The target is a 4-vinyl reductase (4VR) domain-containing protein from Alcaligenaceae. Its site combines nonpolar helix side chains with the exposed backbone of a strand and nearby loops.

Target sequence: MPESLVGRMHFDTAQGQILDHDRRYLLMRTDVLMGIFNRLPENIRHAALRAFEASVAENGGKSAQAYYESLNCDAVRLIQTMVDFSAELGWGCWSFTAASDREIQLTVQNSPFAAGYGTSANGPVCYPIAGMLQTVGRLILGSAVTVTETQCCASGPHIDACQFTICSDTQ

Starting 72-residue minibinder: MLTPEEARERHRKINLALLRLAFKIQNEGDYNVSADSEENDDGTVTISAYKDGDDEPAYIAYLDKDGEYIEE

Predicted structure:
């Protein structure tokens, strides 16, 4: 079984498509993608970022669920797969650093979402990562989770990593 | 015999024990870490975590048949 996501992808230049089985990908510059939010009025920008998060949680989360099941529901292997695939897809260098019954912590270096947004954000912007972590956290902690980006590189040029806390919603 | 709900909760506890032991090694150094669980004949579970392909575990933890830590 190939361990590389990029290695198994099909780049069909005759059709202009990038495919992994029935899933279609595209390549887009981070500033083009995240620039959408800088063009929105402030009063709707947060809602748009939350919609992006929800889309990733729903659509990207199906892949994380499938990986978990194919890994015999082994959380260590799932975590490693998420780290490897994120690096291959350009989602940054992920490092999960702590876990307890109710909490998981993640540090991300080189987030493309923070990089594409710029350093003038009034709050965290890496909602696509938070969306994926909603699914990963639910799989590992066994219940719905709240994901908070507690530190974001978009908040200033001296911040060198994004940090996330994944907390179980159960009592 | 465990109910399906009890089996899922036990599995969750084993998974968290694996992660906690793996992160202990990771936090002590910049290692690639693996971890395995093994169910013993008496229903207890042995958790072993390894550095960079080592044959000997760097840390071992023991869980009872319900997935709770056994103090050592």
């Amino acid at each position: 079984m190939p361990e590389s996501l990029v290695g198994r992808m099909h780049f069909d230049t005759a059709q202009g498509q990038i495919l992994d089985h029935d899933r279609r990908y595209l390549l887009m510059r981070t500033d083009v993608l995240m620039g959408i939010f800088n063009r929105l009025p402030e009063n709707i920008r947060h809602a748009a970022l939350r919609a992006f998060e929800a889309s990733v949680a729903e659509n990207g989360g199906k892949s994380a669920q499938a990986y978990y099941e194919s890994l015999n529901c082994d959380a260590v292997r799932l975590i490693q797969t998420m780290v490897d695939f994120s690096a291959e897809l350009g989602w940054g260098c992920w490092s999960f650093t702590a876990a307890s019954d109710r909490e998981i912590q993640l540090t991300v270096q080189n987030s493309p979402f923070a990089a594409g947004y710029g350093t003038s954000a009034n709050g965290p912007v890496c909602y696509p990562i938070a969306g994926m972590l909603q699914t990963v956290g639910r799989l590992i902690l066994g219940s719905a989770v709240t994901v908070t980006e507690t530190q974001c590189c978009a908040s200033g040029p001296h911040i060198d990593a994004c940090q996330f806390t994944i907390c179980s919603d159960t009592q | 015999m465990l109910t399906p709900e009890e089996a899922r909760e036990r599995h969750r506890k084993i998974n968290l024990a694996l992660l906690r032991l793996a992160f202990k090694i990771q936090n002590e150094g910049d290692y690639n870490v693996s971890a395995d669980s093994e169910e013993n004949d008496d229903g207890t579970v042995t958790i072993s975590a390894y550095k960079d392909g080592d044959d000997e575990p760097a840390y071992i933890a023991y869980l009872d048949k319900d997935g709770e830590y056994i103090e050592e």

All structures and binding effects described here are computed, not measured. Every residue cited from number 68 upward is the target's, and the rest are the binder's.

The starting binder lays its first helix across the site. His11 and Asn15 hydrogen-bond near target Cys73, Leu19 meets a nonpolar patch around Val76 and Ile140, and Phe23, Gln26 and Asn27 follow the strand from Phe96 to Ala99.

## Step 1

The helix takes three swaps: arginine 12 to tyrosine, leucine 18 to valine and glutamine 26 to arginine. The variant scores below the start and is dropped. Arg12 had rested on Leu141, Leu18 had grazed Val76, and Gln26 had hydrogen-bonded to the Phe96 backbone. Losing that bond may matter, but no reliable pose emerges to show new contacts.

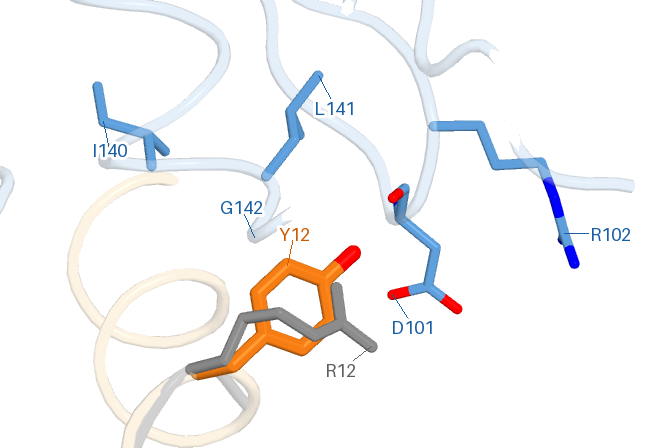
Arginine 12 (gray) to tyrosine (orange), overlaid on the earlier pose, with target residues including Asp101 and Leu141 in blue. These views use one predicted model apiece and draw its polar contacts as dashes; a bond that most other predictions lack is treated as absent in the text.

## Step 2

Swapping leucine 19 to tyrosine and asparagine 27 to aspartate ranks far lower than the start, with no dependable pose. Tyrosine may be too large and polar for leucine's place among Ala75, Val76, Ala99 and Ile140. Aspartate, unable to donate a side-chain hydrogen bond, may forfeit asparagine's link to the Thr97 backbone.

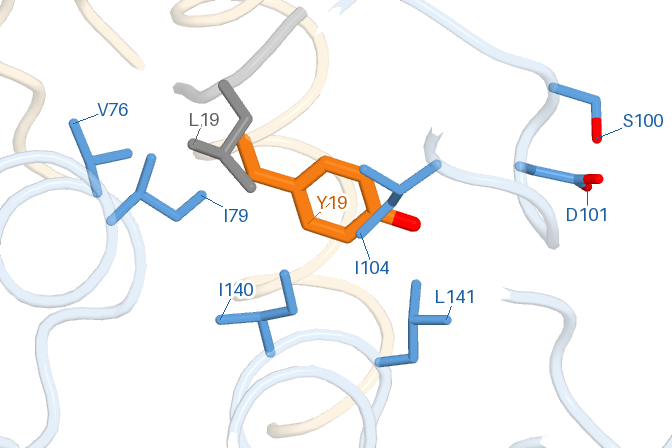
Leucine 19 to tyrosine, with target Val76, Ile79 and Ile140.

## Step 3

Asparagine 15 to tyrosine, alone, is predicted to be very harmful. The small amide had hydrogen-bonded to Tyr68 and the backbone of Cys73 and Ala75. A bulky ring probably cannot reproduce that arrangement, and the variant's placement becomes uncertain.

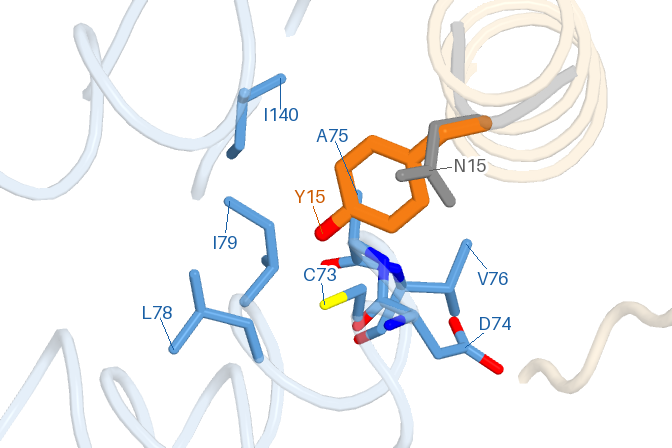
Asparagine 15 to tyrosine, overlaid on the earlier pose beside target Cys73 and Ala75.

## Step 4

With leucine 16 to arginine and leucine 18 to phenylalanine, the design scores far below the start. Both helix leucines had been peripheral, Leu16 near Ser100 and Leu141 and Leu18 near Val76. Such faint contacts do not explain the loss, and the new pose is unreliable.

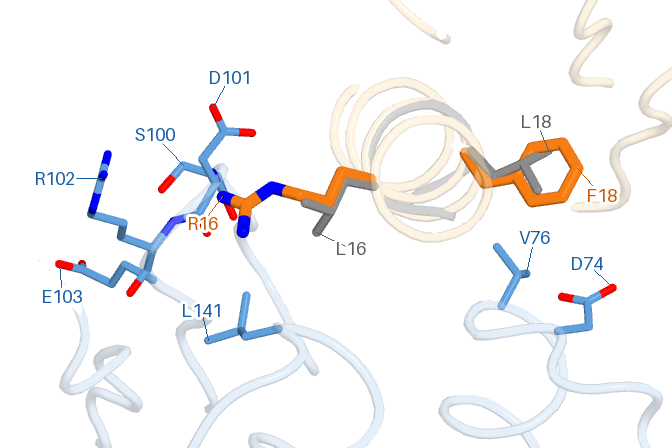
Leucine 16 to arginine and leucine 18 to phenylalanine, overlaid on the earlier pose near target Val76 and Asp101.

## Step 5

Glutamate 38 to isoleucine, in the binder's first strand, ranks higher and gives the best design so far. Neither residue keeps in contact with the target, so the interface offers no explanation. Isoleucine's preference for strands may help the binder's own fold.

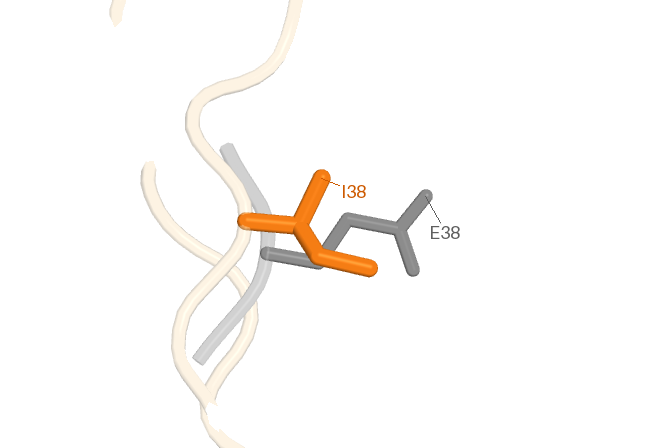
Glutamate 38 to isoleucine, with no target residue close enough to draw.

## Step 6

The Ile38 design receives histidine 11 to arginine, leucine 18 to glutamate and phenylalanine 23 to tyrosine. It ranks far lower and cannot be placed with confidence. These helix swaps could disturb His11's bond to the Cys73 backbone, bring charge near Val76, and crowd a hydroxyl against the target strand. Their effects cannot be separated here.

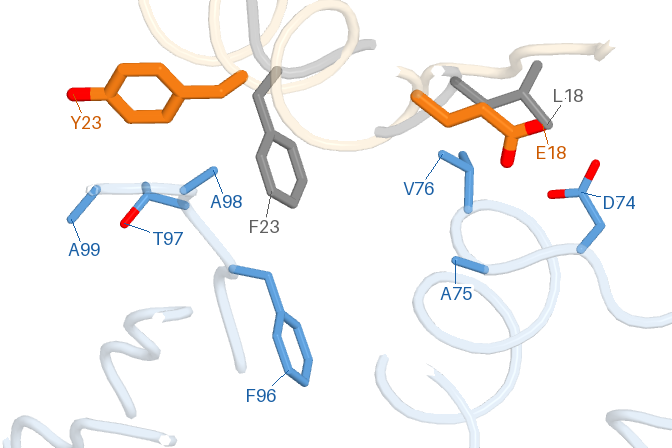
Phenylalanine 23 to tyrosine and leucine 18 to glutamate, with target Val76 and Phe96 through Ala99.

## Step 7

Alanine 35 to serine, in the first strand, is predicted to be harmful and is not kept. Alanine brushes Asp74 and Val76, whereas serine brushes only Val76. A hydroxyl may suit that nonpolar neighbor less well, though the contacts say little.

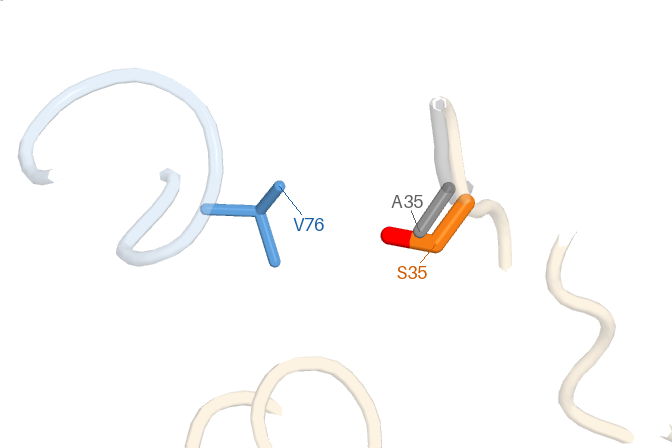
Alanine 35 to serine, beside target Val76.

## Step 8

Together, arginine 12 to methionine and leucine 16 to valine score above the best design so far, and both are kept. Met12 retains the Leu141 contact and adds Asp101, while Val16 touches only Ser100, where leucine had by now reached Asp101 too. A flexible, nonpolar chain plausibly suits Leu141.

Elsewhere on the helix, Phe23 gains Ile79, His11 hydrogen-bonds to Tyr68, and Asn15 trades the Cys73 backbone for that of Ile140.

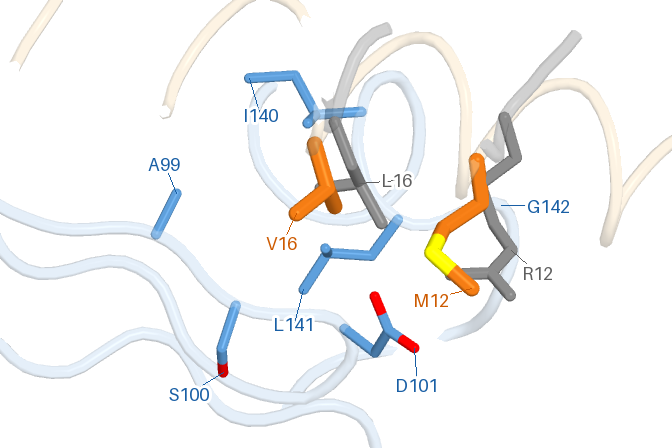
Arginine 12 to methionine and leucine 16 to valine, with target Ser100, Asp101 and Leu141.

## Step 9

Arginine 8 to lysine, leucine 18 to methionine and leucine 19 to methionine are jointly predicted to be helpful, and all carry forward. Early in the helix, Lys8 lies against Gly142 and hydrogen-bonds to its backbone, where arginine had only grazed it. That may explain the gain, since both methionines keep the leucines' contacts, but no swap is isolated. Asn15 returns from Ile140 to Cys73, and His11 releases Tyr68.

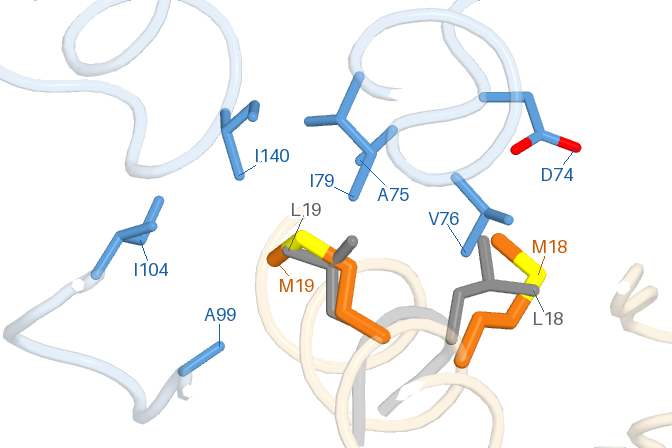
Leucines 18 and 19 to methionine, with target Val76, Ile79 and Ile140.

## Step 10

Swapping valine 16 to methionine and phenylalanine 23 to methionine ranks far lower than the step 9 design, leaving no trustworthy pose. Val16 had touched Ala99 and Ser100, while Phe23 had covered Ile79 and Phe96 through Ala99. Methionine may lack the flat surface needed at 23 or fit poorly at 16.

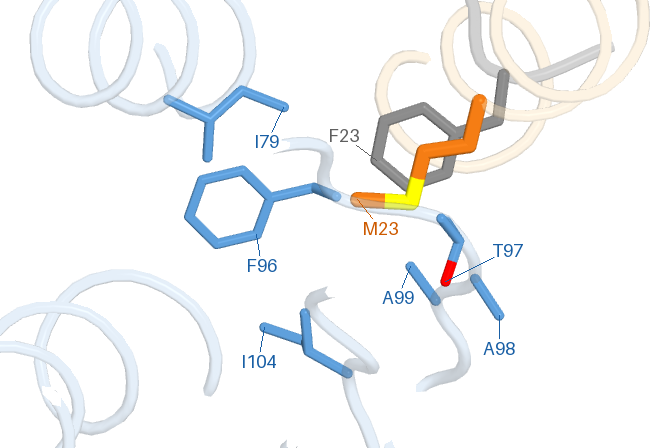
Phenylalanine 23 to methionine, with target Ile79 and Phe96 through Ala99.

## Step 11

Asparagine 15 to phenylalanine with arginine 20 to isoleucine is predicted to be very harmful, and the pose is uncertain. Phenylalanine cannot form Asn15's side-chain hydrogen bonds, echoing step 3. Disturbing the helix's contact with Ala99 through Arg20 may also contribute.

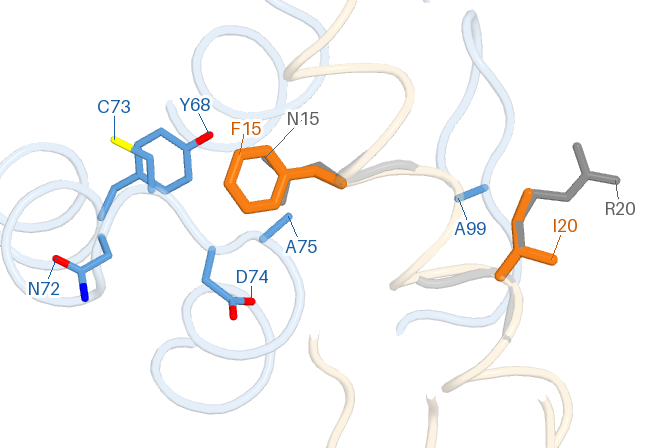
Asparagine 15 to phenylalanine and arginine 20 to isoleucine, overlaid on the earlier pose near target Tyr68, Cys73 and Ala99.

## Step 12

A variant with methionine 12 to aspartate and glutamine 26 to asparagine scores far below the best design so far. It has no reliable pose, but Asp12 would presumably face the like charge of Asp101, and the shorter Asn26 might fall short of the Phe96 backbone.

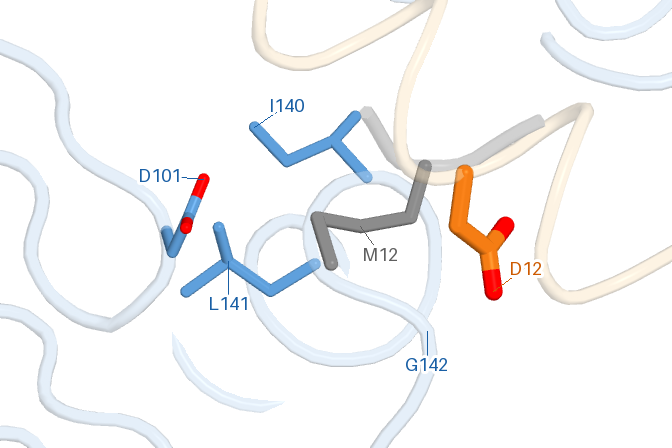
Methionine 12 to aspartate, with target Asp101 and Leu141.

## Step 13

Methionine 12 to asparagine plus methionine 19 to valine ranks far lower, without a convincing placement. Both side chains shorten. Polar asparagine probably covers Leu141 poorly, and valine may underfill the patch between Ile79 and Ile140.

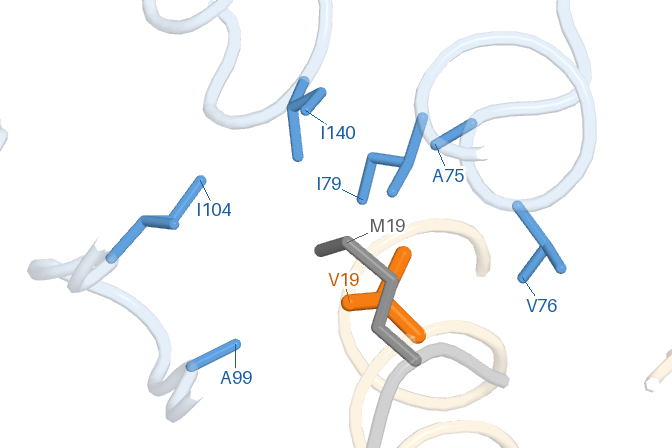
Methionine 19 to valine, with target Val76, Ile79 and Ile140.

## Step 14

Swapping lysine 8 to arginine and methionine 19 to glutamine is predicted to be very harmful, and the pose is again doubtful. Lysine's bond to Gly142 may be lost, but earlier designs tolerate Arg8. The likelier cause is glutamine's polar amide in the nonpolar patch.

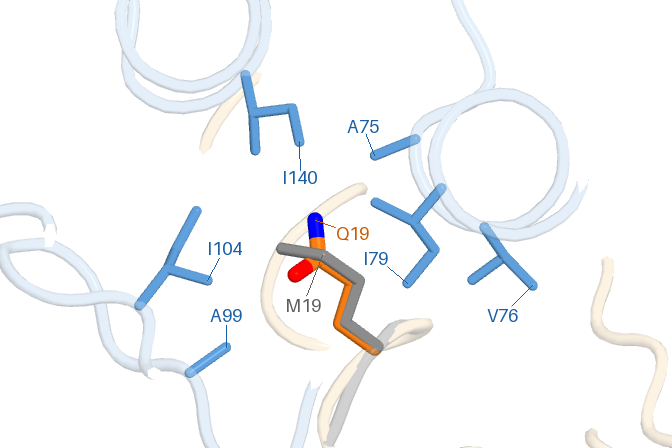
Methionine 19 to glutamine, overlaid on the earlier pose among target Val76, Ile79 and Ile140.

## Step 15

On its own, histidine 11 to arginine scores far below the best design so far. Histidine had nestled against Cys73 and bonded to its backbone, while the arginine variant finds no dependable pose. The long, charged chain probably fits badly there, which could also account for step 6.

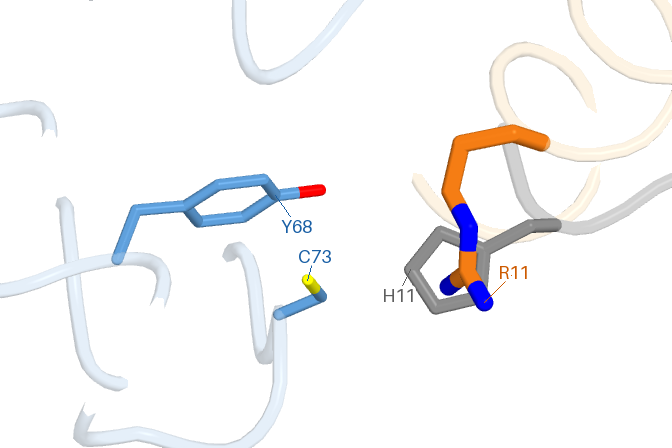
Histidine 11 to arginine, with target Tyr68 and Cys73.

## Step 16

Methionine 19 to leucine and asparagine 40 to glutamate together rank higher than the step 9 design and are kept. The restored leucine touches the same target residues as methionine, and position 40, in the first strand, makes no lasting contact either way. The contacts leave this gain unexplained.

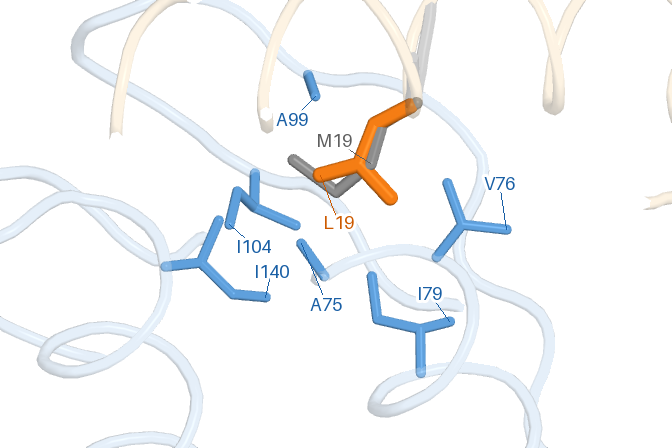
Methionine 19 to leucine, with target Ala75, Val76, Ile79, Ala99 and Ile140.

## The resulting design

The step 16 design is the best overall and ranks far higher than the start, with a confidently predicted interface. Its new residues are Lys8, Met12, Val16, Met18, Ile38 and Glu40.

Final sequence: MLTPEEAKERHMKINVAMLRLAFKIQNEGDYNVSADSIEEDDGTVTISAYKDGDDEPAYIAYLDKDGEYIEE

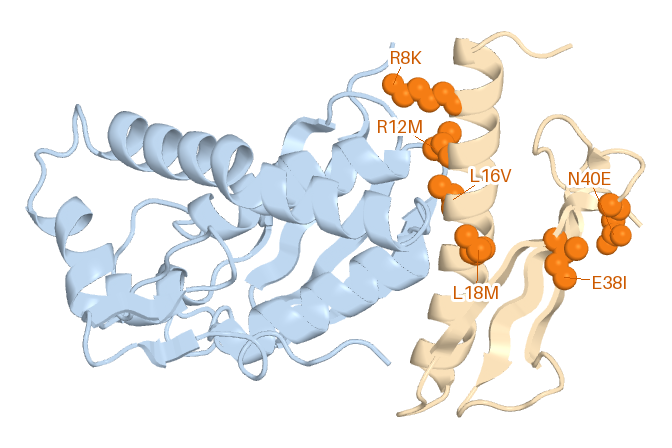
The final complex, with the target pale blue, the binder pale orange and side chains that differ from the start as orange spheres.

The predictions favor a helix with compact hydrogen-bonding residues at 11 and 15, where histidine and asparagine engage target Tyr68 and the backbone around Cys73. They favor leucine or methionine at 19 for the nonpolar patch, phenylalanine at 23 against the strand, and glutamine at 26 to reach the Phe96 backbone. Around this core, Lys8 meets Gly142, Met12 meets Asp101 and Leu141, Val16 meets Ser100 and Ala22 meets Val76, while the Val33 backbone bonds to Gln80. Away from the interface, isoleucine is preferred to glutamate at 38.

Single swaps argue strongly against arginine at 11 and tyrosine at 15, and also against serine at 35. Combined swaps suggest, less certainly, avoiding short polar residues at 12, smaller, polar or aromatic residues at 19, and replacements for Phe23 or Gln26.